# Variants of a minibinder against DinB

The target was the bacterial damage-inducible protein DinB.

Target sequence: MTPEQATFLATQFADLMTREARTTAKVLRAVPDSGRDYRPDPRSRSAWELATHIAQSDVWFLDCIIAGAFASDGAKGKALLDSFATIADVVAFHEREVPARLAAVRAMSGEALAASVSFFGMIEAPNATYLGLANNHGIHHRGQLAAYLRAMGSTVPALYGESADEKM

Starting binder, the first reference: SIFDELRALIQEKSQGILRRAEANGGIMSPRDEVNLVVLIDYNFFLHKAMDAGDEAEARALLAEVKKKFG

This is the structural model for those sequences.
């Protein structure tokens, strides 16, 4: 991949991801704080774990692409997740930090974008291609969270209560 | 170690996906696109289990990956 090809690709993904970030924020905002403990089964993330994972990973992918390296930082990751008290905090973080990182991606050199980067030995690819992976990862988990929202609406009367006006 | 075994399996299945895409002109199937995202999740869970020294969780994750990906 040439630097010019990498710059073109990164610009296209940055434009797409700017639009997708708005949809992601809408889905995150729809999660009720009272429903955060919902999970479809014991091995799945809760709604809270999934919402915070989406926000953390969208920013984490972009930070790694900007740095040109993928590395895990468990302490930094935990500190970020522990900083969130409400869904509004998660949405505010995502709406602030993702556009900031996409602006930084648009400013990267073609050489940095074209460089081959390892993703934990699972993938070896030009750095710019990881924008597509980040977008796929975010959309996949957003789809999962949307399914949770439907299930919580049908399976958690106590989270929403009955209409108090008609029955209480 | 159990962590090394899980890491190697995740890497093996991910690399298999990439080889199939390369053999198909760089085009990944919709199923392989989803499976790659799922394997990235298992890599995240592996690192969390490693940080905690949680061998029992790593064994559970290994069983899940084997079941999903053979």
């Amino acid at each position: 991949m040439t630097p010019e090809q990498a710059t073109f690709l990164a610009t296209q993904f940055a434009d797409l991801m700017t639009r997708e970030a708005r949809t992601t924020a809408k889905v995150l905002r729809a999660v009720p704080d009272s429903g955060r403990d919902y999970r479809p089964d014991p091995r799945s993330r809760s709604a809270w774990e999934l919402a915070t994972h989406i926000a953390q990973s969208d920013v984490w992918f972009l930070d790694c692409i900007i740095a040109g390296a993928f590395a895990s930082d468990g302490a930094k990751g935990k500190a970020l997740l522990d900083s969130f008290a409400t869904i509004a905090d998660v949405v505010a973080f995502h709406e602030r930090e993702v556009p900031a990182r996409l602006a930084a991606v648009r400013a990267m050199s073609g050489e940095a974008l074209a460089a081959s980067v390892s993703f934990f030995g699972m993938i070896e690819a030009p750095n710019a291609t990881y924008l597509g992976l980040a977008n796929n990862h975010g959309i996949h988990h957003r789809g999962q969270l949307a399914a949770y929202l439907r299930a919580m609406g049908s399976t958690v009367p106590a989270l929403y209560g009955e209409s108090a006006d008609e029955k209480m | 170690s159990i962590f090394d075994e899980l890491r190697a399996l995740i890497q093996e299945k991910s690399q298999g996906i990439l080889r199939r895409a390369e053999a198909n002109g760089g085009i990944m199937s919709p199923r392989d696109e989803v499976n790659l995202v799922v394997l990235i999740d298992y890599n995240f869970f592996l690192h969390k289990a490693m940080d905690a020294g949680d061998e029992a969780e790593a064994r559970a994750l290994l069983a899940e990956v084997k079941k999903k990906f053979g």

All structures and binding outcomes here were predicted by computer, and none was measured experimentally.

1. The first design combined L39E and I40V, and predicted affinity fell sharply. In the binder's second helix, Leu39 had grazed the target's Met122, while Ile40 had rested against Phe119 and Leu133. The variant had no reliable placement. Either a charge beside this greasy patch or a shorter side chain within it could have been responsible.

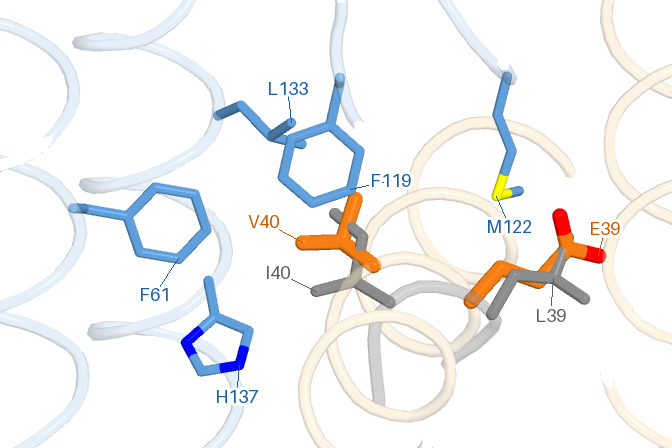
L39E and I40V near target Phe119, Met122 and Leu133, with old side chains gray, new ones orange and target residues blue. Here and below, any dashes link polar atoms that lie close in one sampled model; only those that persist from model to model count as bonds in the text.

2. With Q15M and V37N, predicted affinity dropped far below the reference. The binder's Gln15, in helix 1, had hydrogen-bonded to the backbone of target Gly121, and its Val37 had nestled against Asn136, His137 and His140 on a target helix. Methionine lacks glutamine's amide and asparagine is more polar than valine, so both contacts may have suffered, though no dependable complex emerged.

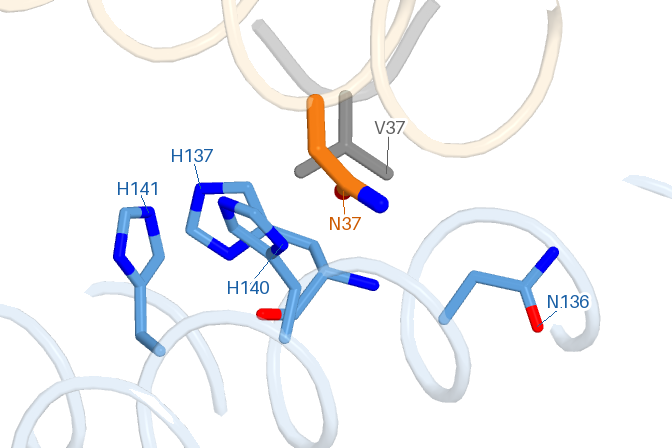
V37N beside target Asn136, His137 and His140.

3. Next came L39I and D41S, which greatly lowered predicted affinity. From helix 2, the binder's Asp41 had formed a salt bridge with target Arg45 and a hydrogen bond with His141. The new arrangement was uncertain, but losing that charge seemed a likelier cause than reshaping the lightly engaged Leu39.

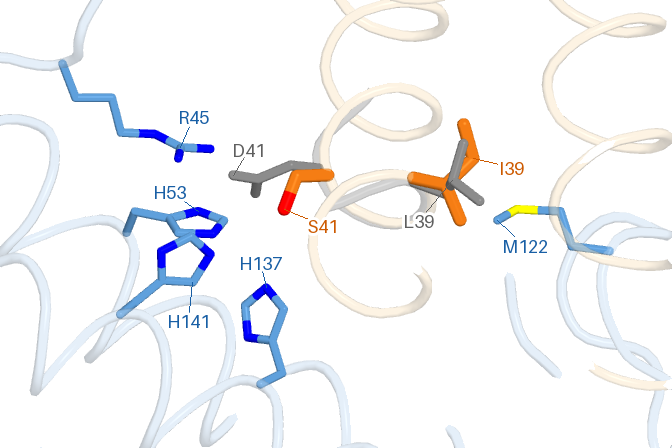
D41S and L39I, overlaid on the reference pose, near target Arg45, Met122 and His141.

4. Pairing I10V with I40Y sent predicted affinity steeply down. The binder's Ile10, in helix 1, had leaned on target Met122. Valine may have reached it less well, or tyrosine may have crowded the target's Phe119 and Leu133. The binding geometry was unresolved, and the changes could not be separated.

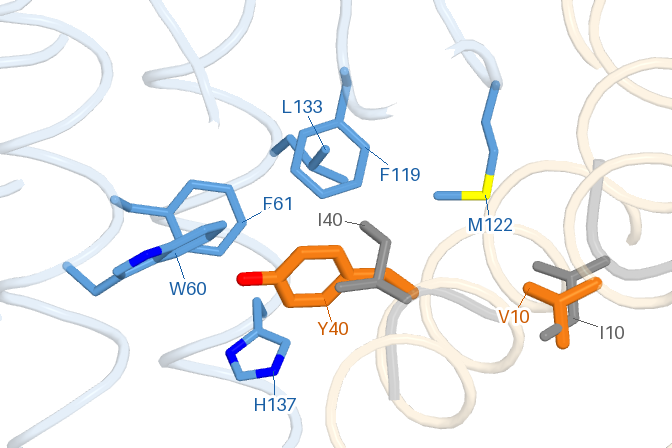
I10V and I40Y with target Phe119, Met122 and Leu133.

5. D41Y alone produced a large fall in predicted affinity. The binder could no longer be placed with any certainty. A bulky, neutral ring could not reproduce aspartate's salt bridge to target Arg45, suggesting that this spot among the target's histidines preferred a compact acid.

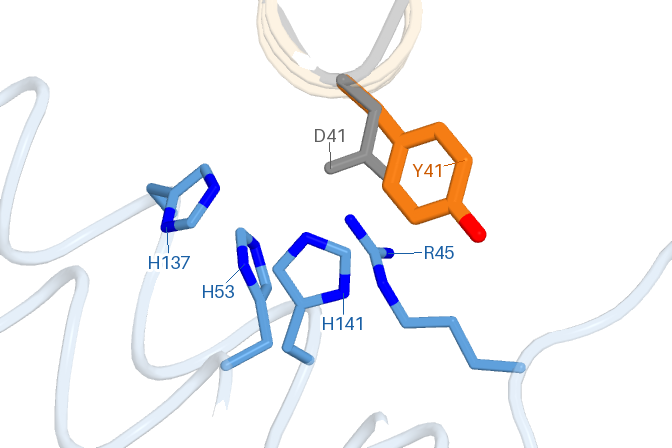
D41Y, overlaid on the reference pose, among target Arg45, His53, His137 and His141.

6. When I10R accompanied F45N, predicted affinity fell heavily. The binder's Ile10 had touched target Met122, and its Phe45, in helix 2, had lain against target Arg45. Both changes replaced hydrophobic side chains with polar ones, plausibly spoiling that packing, but there was no trustworthy pose to inspect.

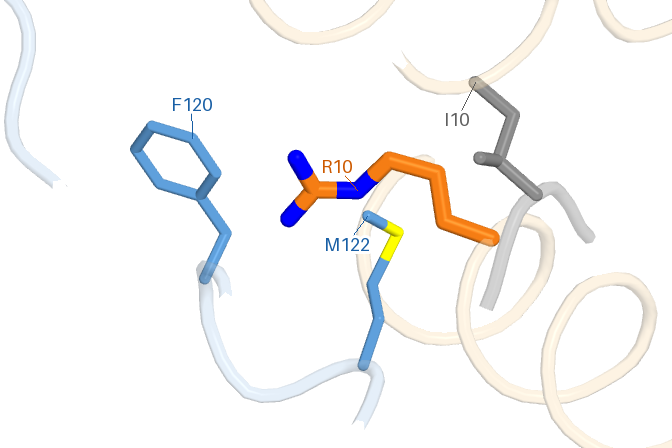
I10R near target Phe120 and Met122.

7. The single change N43F cut predicted affinity substantially. Like Asn43 in binder helix 2, the phenylalanine sat against the target's Phe120 and Met122. Elsewhere, binder Asp41 gained a hydrogen bond to target His137, while binder His47 lost touch with Phe120. Perhaps the larger ring disturbed its neighbour one helical turn away.

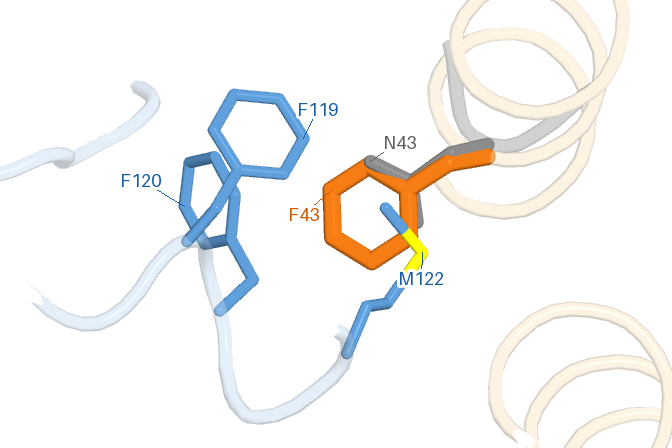
N43F beside target Phe119, Phe120 and Met122.

8. D41Y returned alongside E64D, and predicted affinity again fell a long way. Glu64, in binder helix 3, had made a salt bridge with target Arg43. Whether the shorter aspartate could reach was unclear, since the complex was poorly defined. D41Y had already caused a large fall by itself, so this said little about position 64.

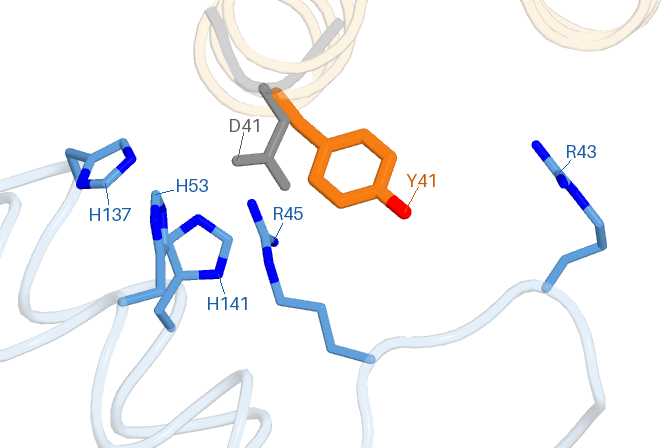
D41Y, overlaid on the reference pose, with target Arg43, Arg45 and His141.

9. With F44W, predicted affinity rose. Phe44, in binder helix 2, had only brushed target His53, whereas tryptophan spread across His53, Gln56, Ser57 and Trp60. Its broader ring apparently covered that target helix well enough to outweigh a lost contact between binder Leu36 and target Leu133. This design became the reference.

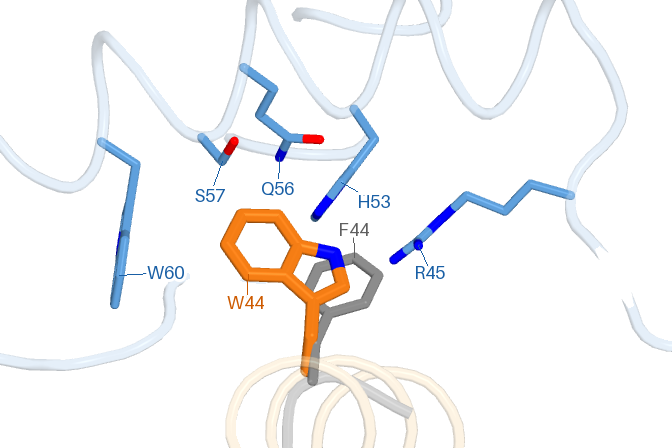
F44W with target His53, Gln56, Ser57 and Trp60.

10. Adding N43M and H47L brought predicted affinity far below the new reference. Binder Met43 still met target Phe120 and Met122, but Leu47 kept only Phe120, losing histidine's contact with target Ser72. The salt bridge from binder Glu57 to target Arg43 also disappeared, despite gains elsewhere. Together with N43F, this hinted that larger hydrophobic residues suited position 43 poorly.

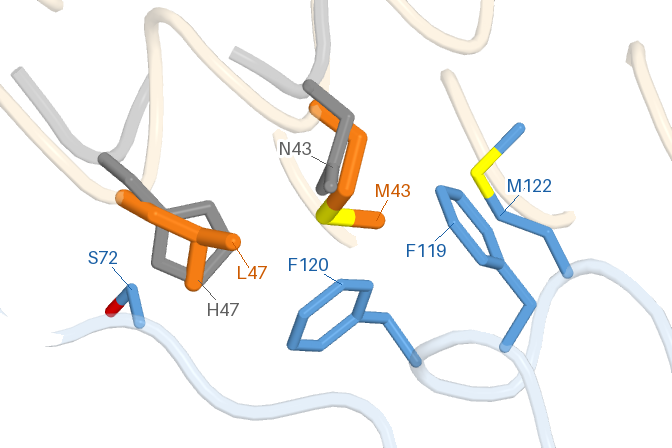
N43M and H47L near target Ser72, Phe120 and Met122.

11. S14Y and L36N together gave a steep fall in predicted affinity. In binder helix 1, Tyr14 reached target Ile123 as well as serine's partner, Met122. In helix 2, Asn36 gave up leucine's contact with Ile123 and merely skimmed Leu133. Among other shifts, binder Ile10 left Met122 and Glu57 lost its salt bridge. Crowding, lost hydrophobic packing or both could have contributed.

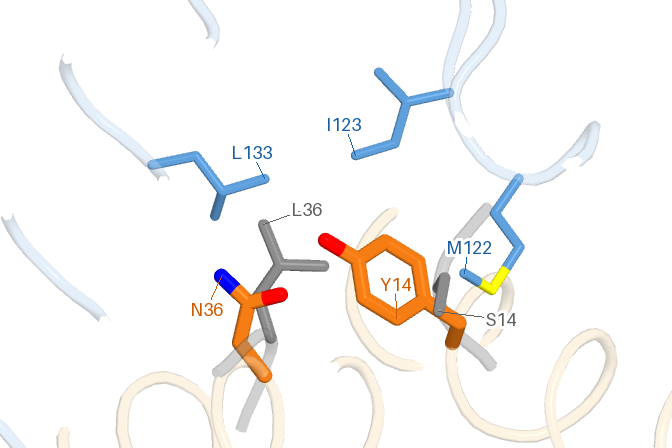
S14Y and L36N beside target Met122, Ile123 and Leu133.

12. On its own, S14W lowered predicted affinity by a wide margin. Tryptophan reached beyond target Met122 to Phe119, Ile123 and Leu133, so why the fall? Binder Gln11 switched its backbone partner from target Phe120 to Gly121, Gln15 lost its hydrogen bond to Gly121, and Leu36 traded Ile123 for Leu133. The added bulk probably unsettled a fit that little serine had allowed.

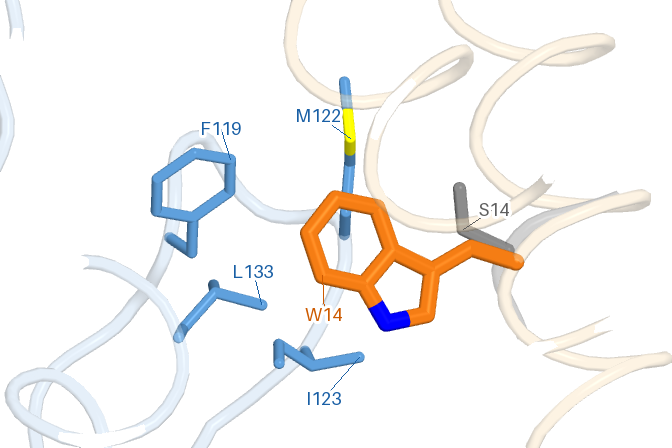
S14W among target Phe119, Met122, Ile123 and Leu133.

13. The design with D41L and F45Y showed a major drop in predicted affinity. Both original binder residues had engaged target Arg45, and their replacements yielded no credible docking. Leucine, like serine and tyrosine before it, removed the charge at position 41. That offered a common explanation, though the effect of F45Y remained unknown.

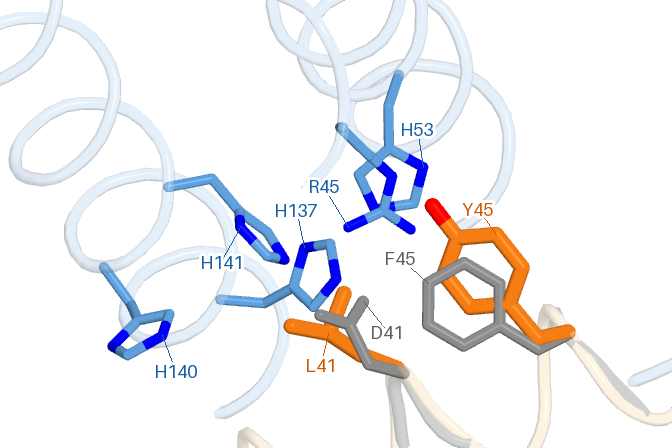
D41L and F45Y, overlaid on the reference pose, near target Arg45 and His141.

14. After H47W and L61W, predicted affinity was much lower. Binder Trp47 held on to target Phe120 but not Ser72, and Trp61, in helix 3, lost leucine's faint touch on target Arg43. Binder Asp41 gained a hydrogen bond to His53, but Trp44 slipped off Ser57 and Glu57 parted from Arg43. Both designs replacing His47 thus lost the Ser72 contact, although neither tested that position alone.

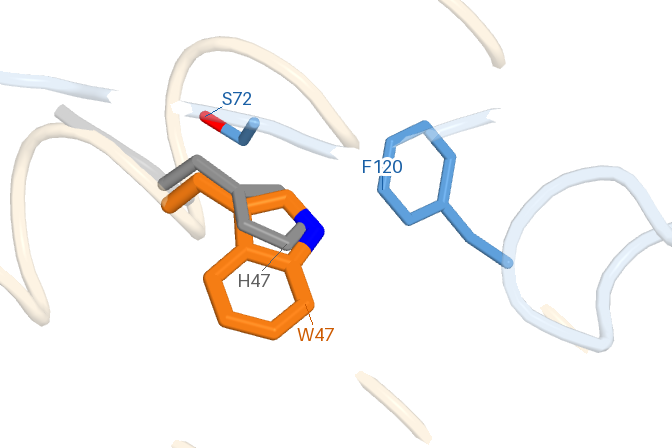
H47W beside target Ser72 and Phe120.

15. Combining L18Q and A60I raised predicted affinity. In binder helix 1, Gln18 preserved leucine's packing against target Ile123 and added a hydrogen bond to the backbone of Glu124. In helix 3, Ile60 just reached target Arg43, where alanine had made no lasting contact. Binder Gln15 also gained a backbone-to-backbone hydrogen bond with Met122, and Leu36 regained Leu133. Better bonding along the target strand was a plausible cause, but neither change was isolated. Both were carried into the new reference.

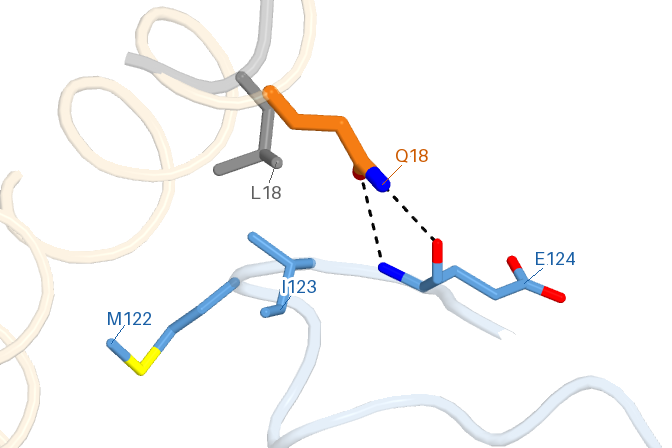
L18Q alongside target Met122, Ile123 and Glu124.

16. W44S made predicted affinity fall. The binder's tryptophan had covered target His53, Gln56, Ser57 and Trp60, while serine found no stable partner, presumably being too short to reach that helix. The reference kept Trp44.

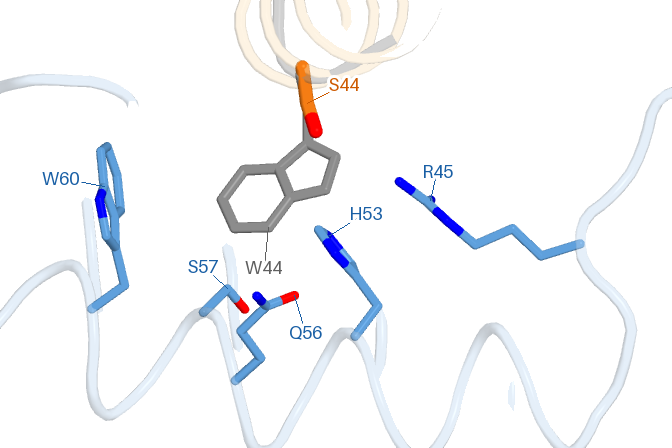
W44S with target His53, Gln56, Ser57 and Trp60.

17. With I10G, predicted affinity fell sharply. Glycine removed the binder side chain that had rested on target Met122, and no convincing bound arrangement remained. Lost packing could have explained this, as could glycine's tendency to loosen a helix.

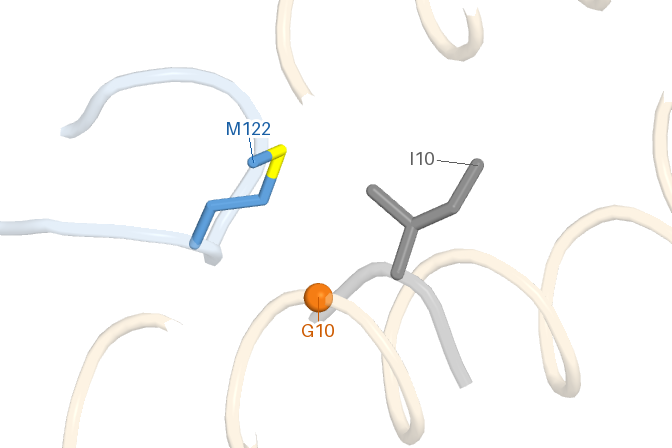
I10G near target Met122.

The best overall was design 15, carrying F44W, L18Q and A60I, with predicted affinity far above the start and a confidently modelled interface.

Its sequence: SIFDELRALIQEKSQGIQRRAEANGGIMSPRDEVNLVVLIDYNWFLHKAMDAGDEAEARILLAEVKKKFG

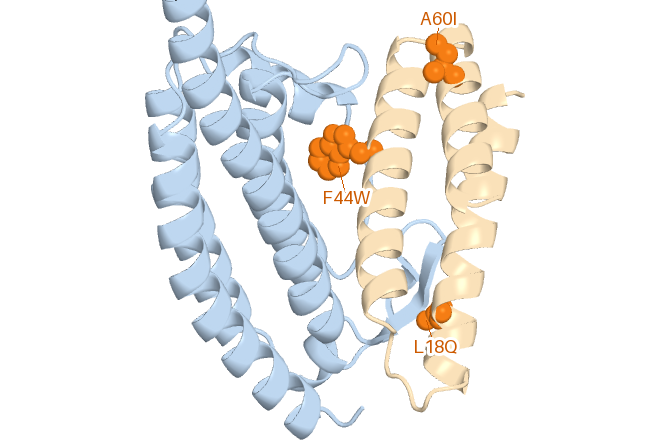
The whole final complex, with the target pale blue, the binder pale orange and the side chains changed by L18Q, F44W and A60I as orange spheres.

So what did this target want? On binder helix 2, the predictions favored a broad aromatic, Trp44, against the target helix bearing His53 and Trp60, and a compact acid, Asp41, facing Arg45 and His141. Hydrophobic Leu36, Val37, Ile40 and Phe45 supplied the surrounding packing, along with His47, although each was varied only in combination.

On binder helix 1, they favored hydrophobic Ile10 and small Ser14 against target Met122, with glutamines at 11, 15 and 18 bonding to the target backbone from Phe120 to Glu124. On helix 3, the best design retained acidic Glu57 and Glu64 opposite target Arg43.

The things to avoid, by these predictions, were removing the acid at binder position 41, stripping the side chain at 10 or 44, and adding bulk at 14 or 43. A larger residue appeared to help where it covered unused surface, and to hurt where it disturbed its neighbours' contacts around the target's Phe120 and Met122.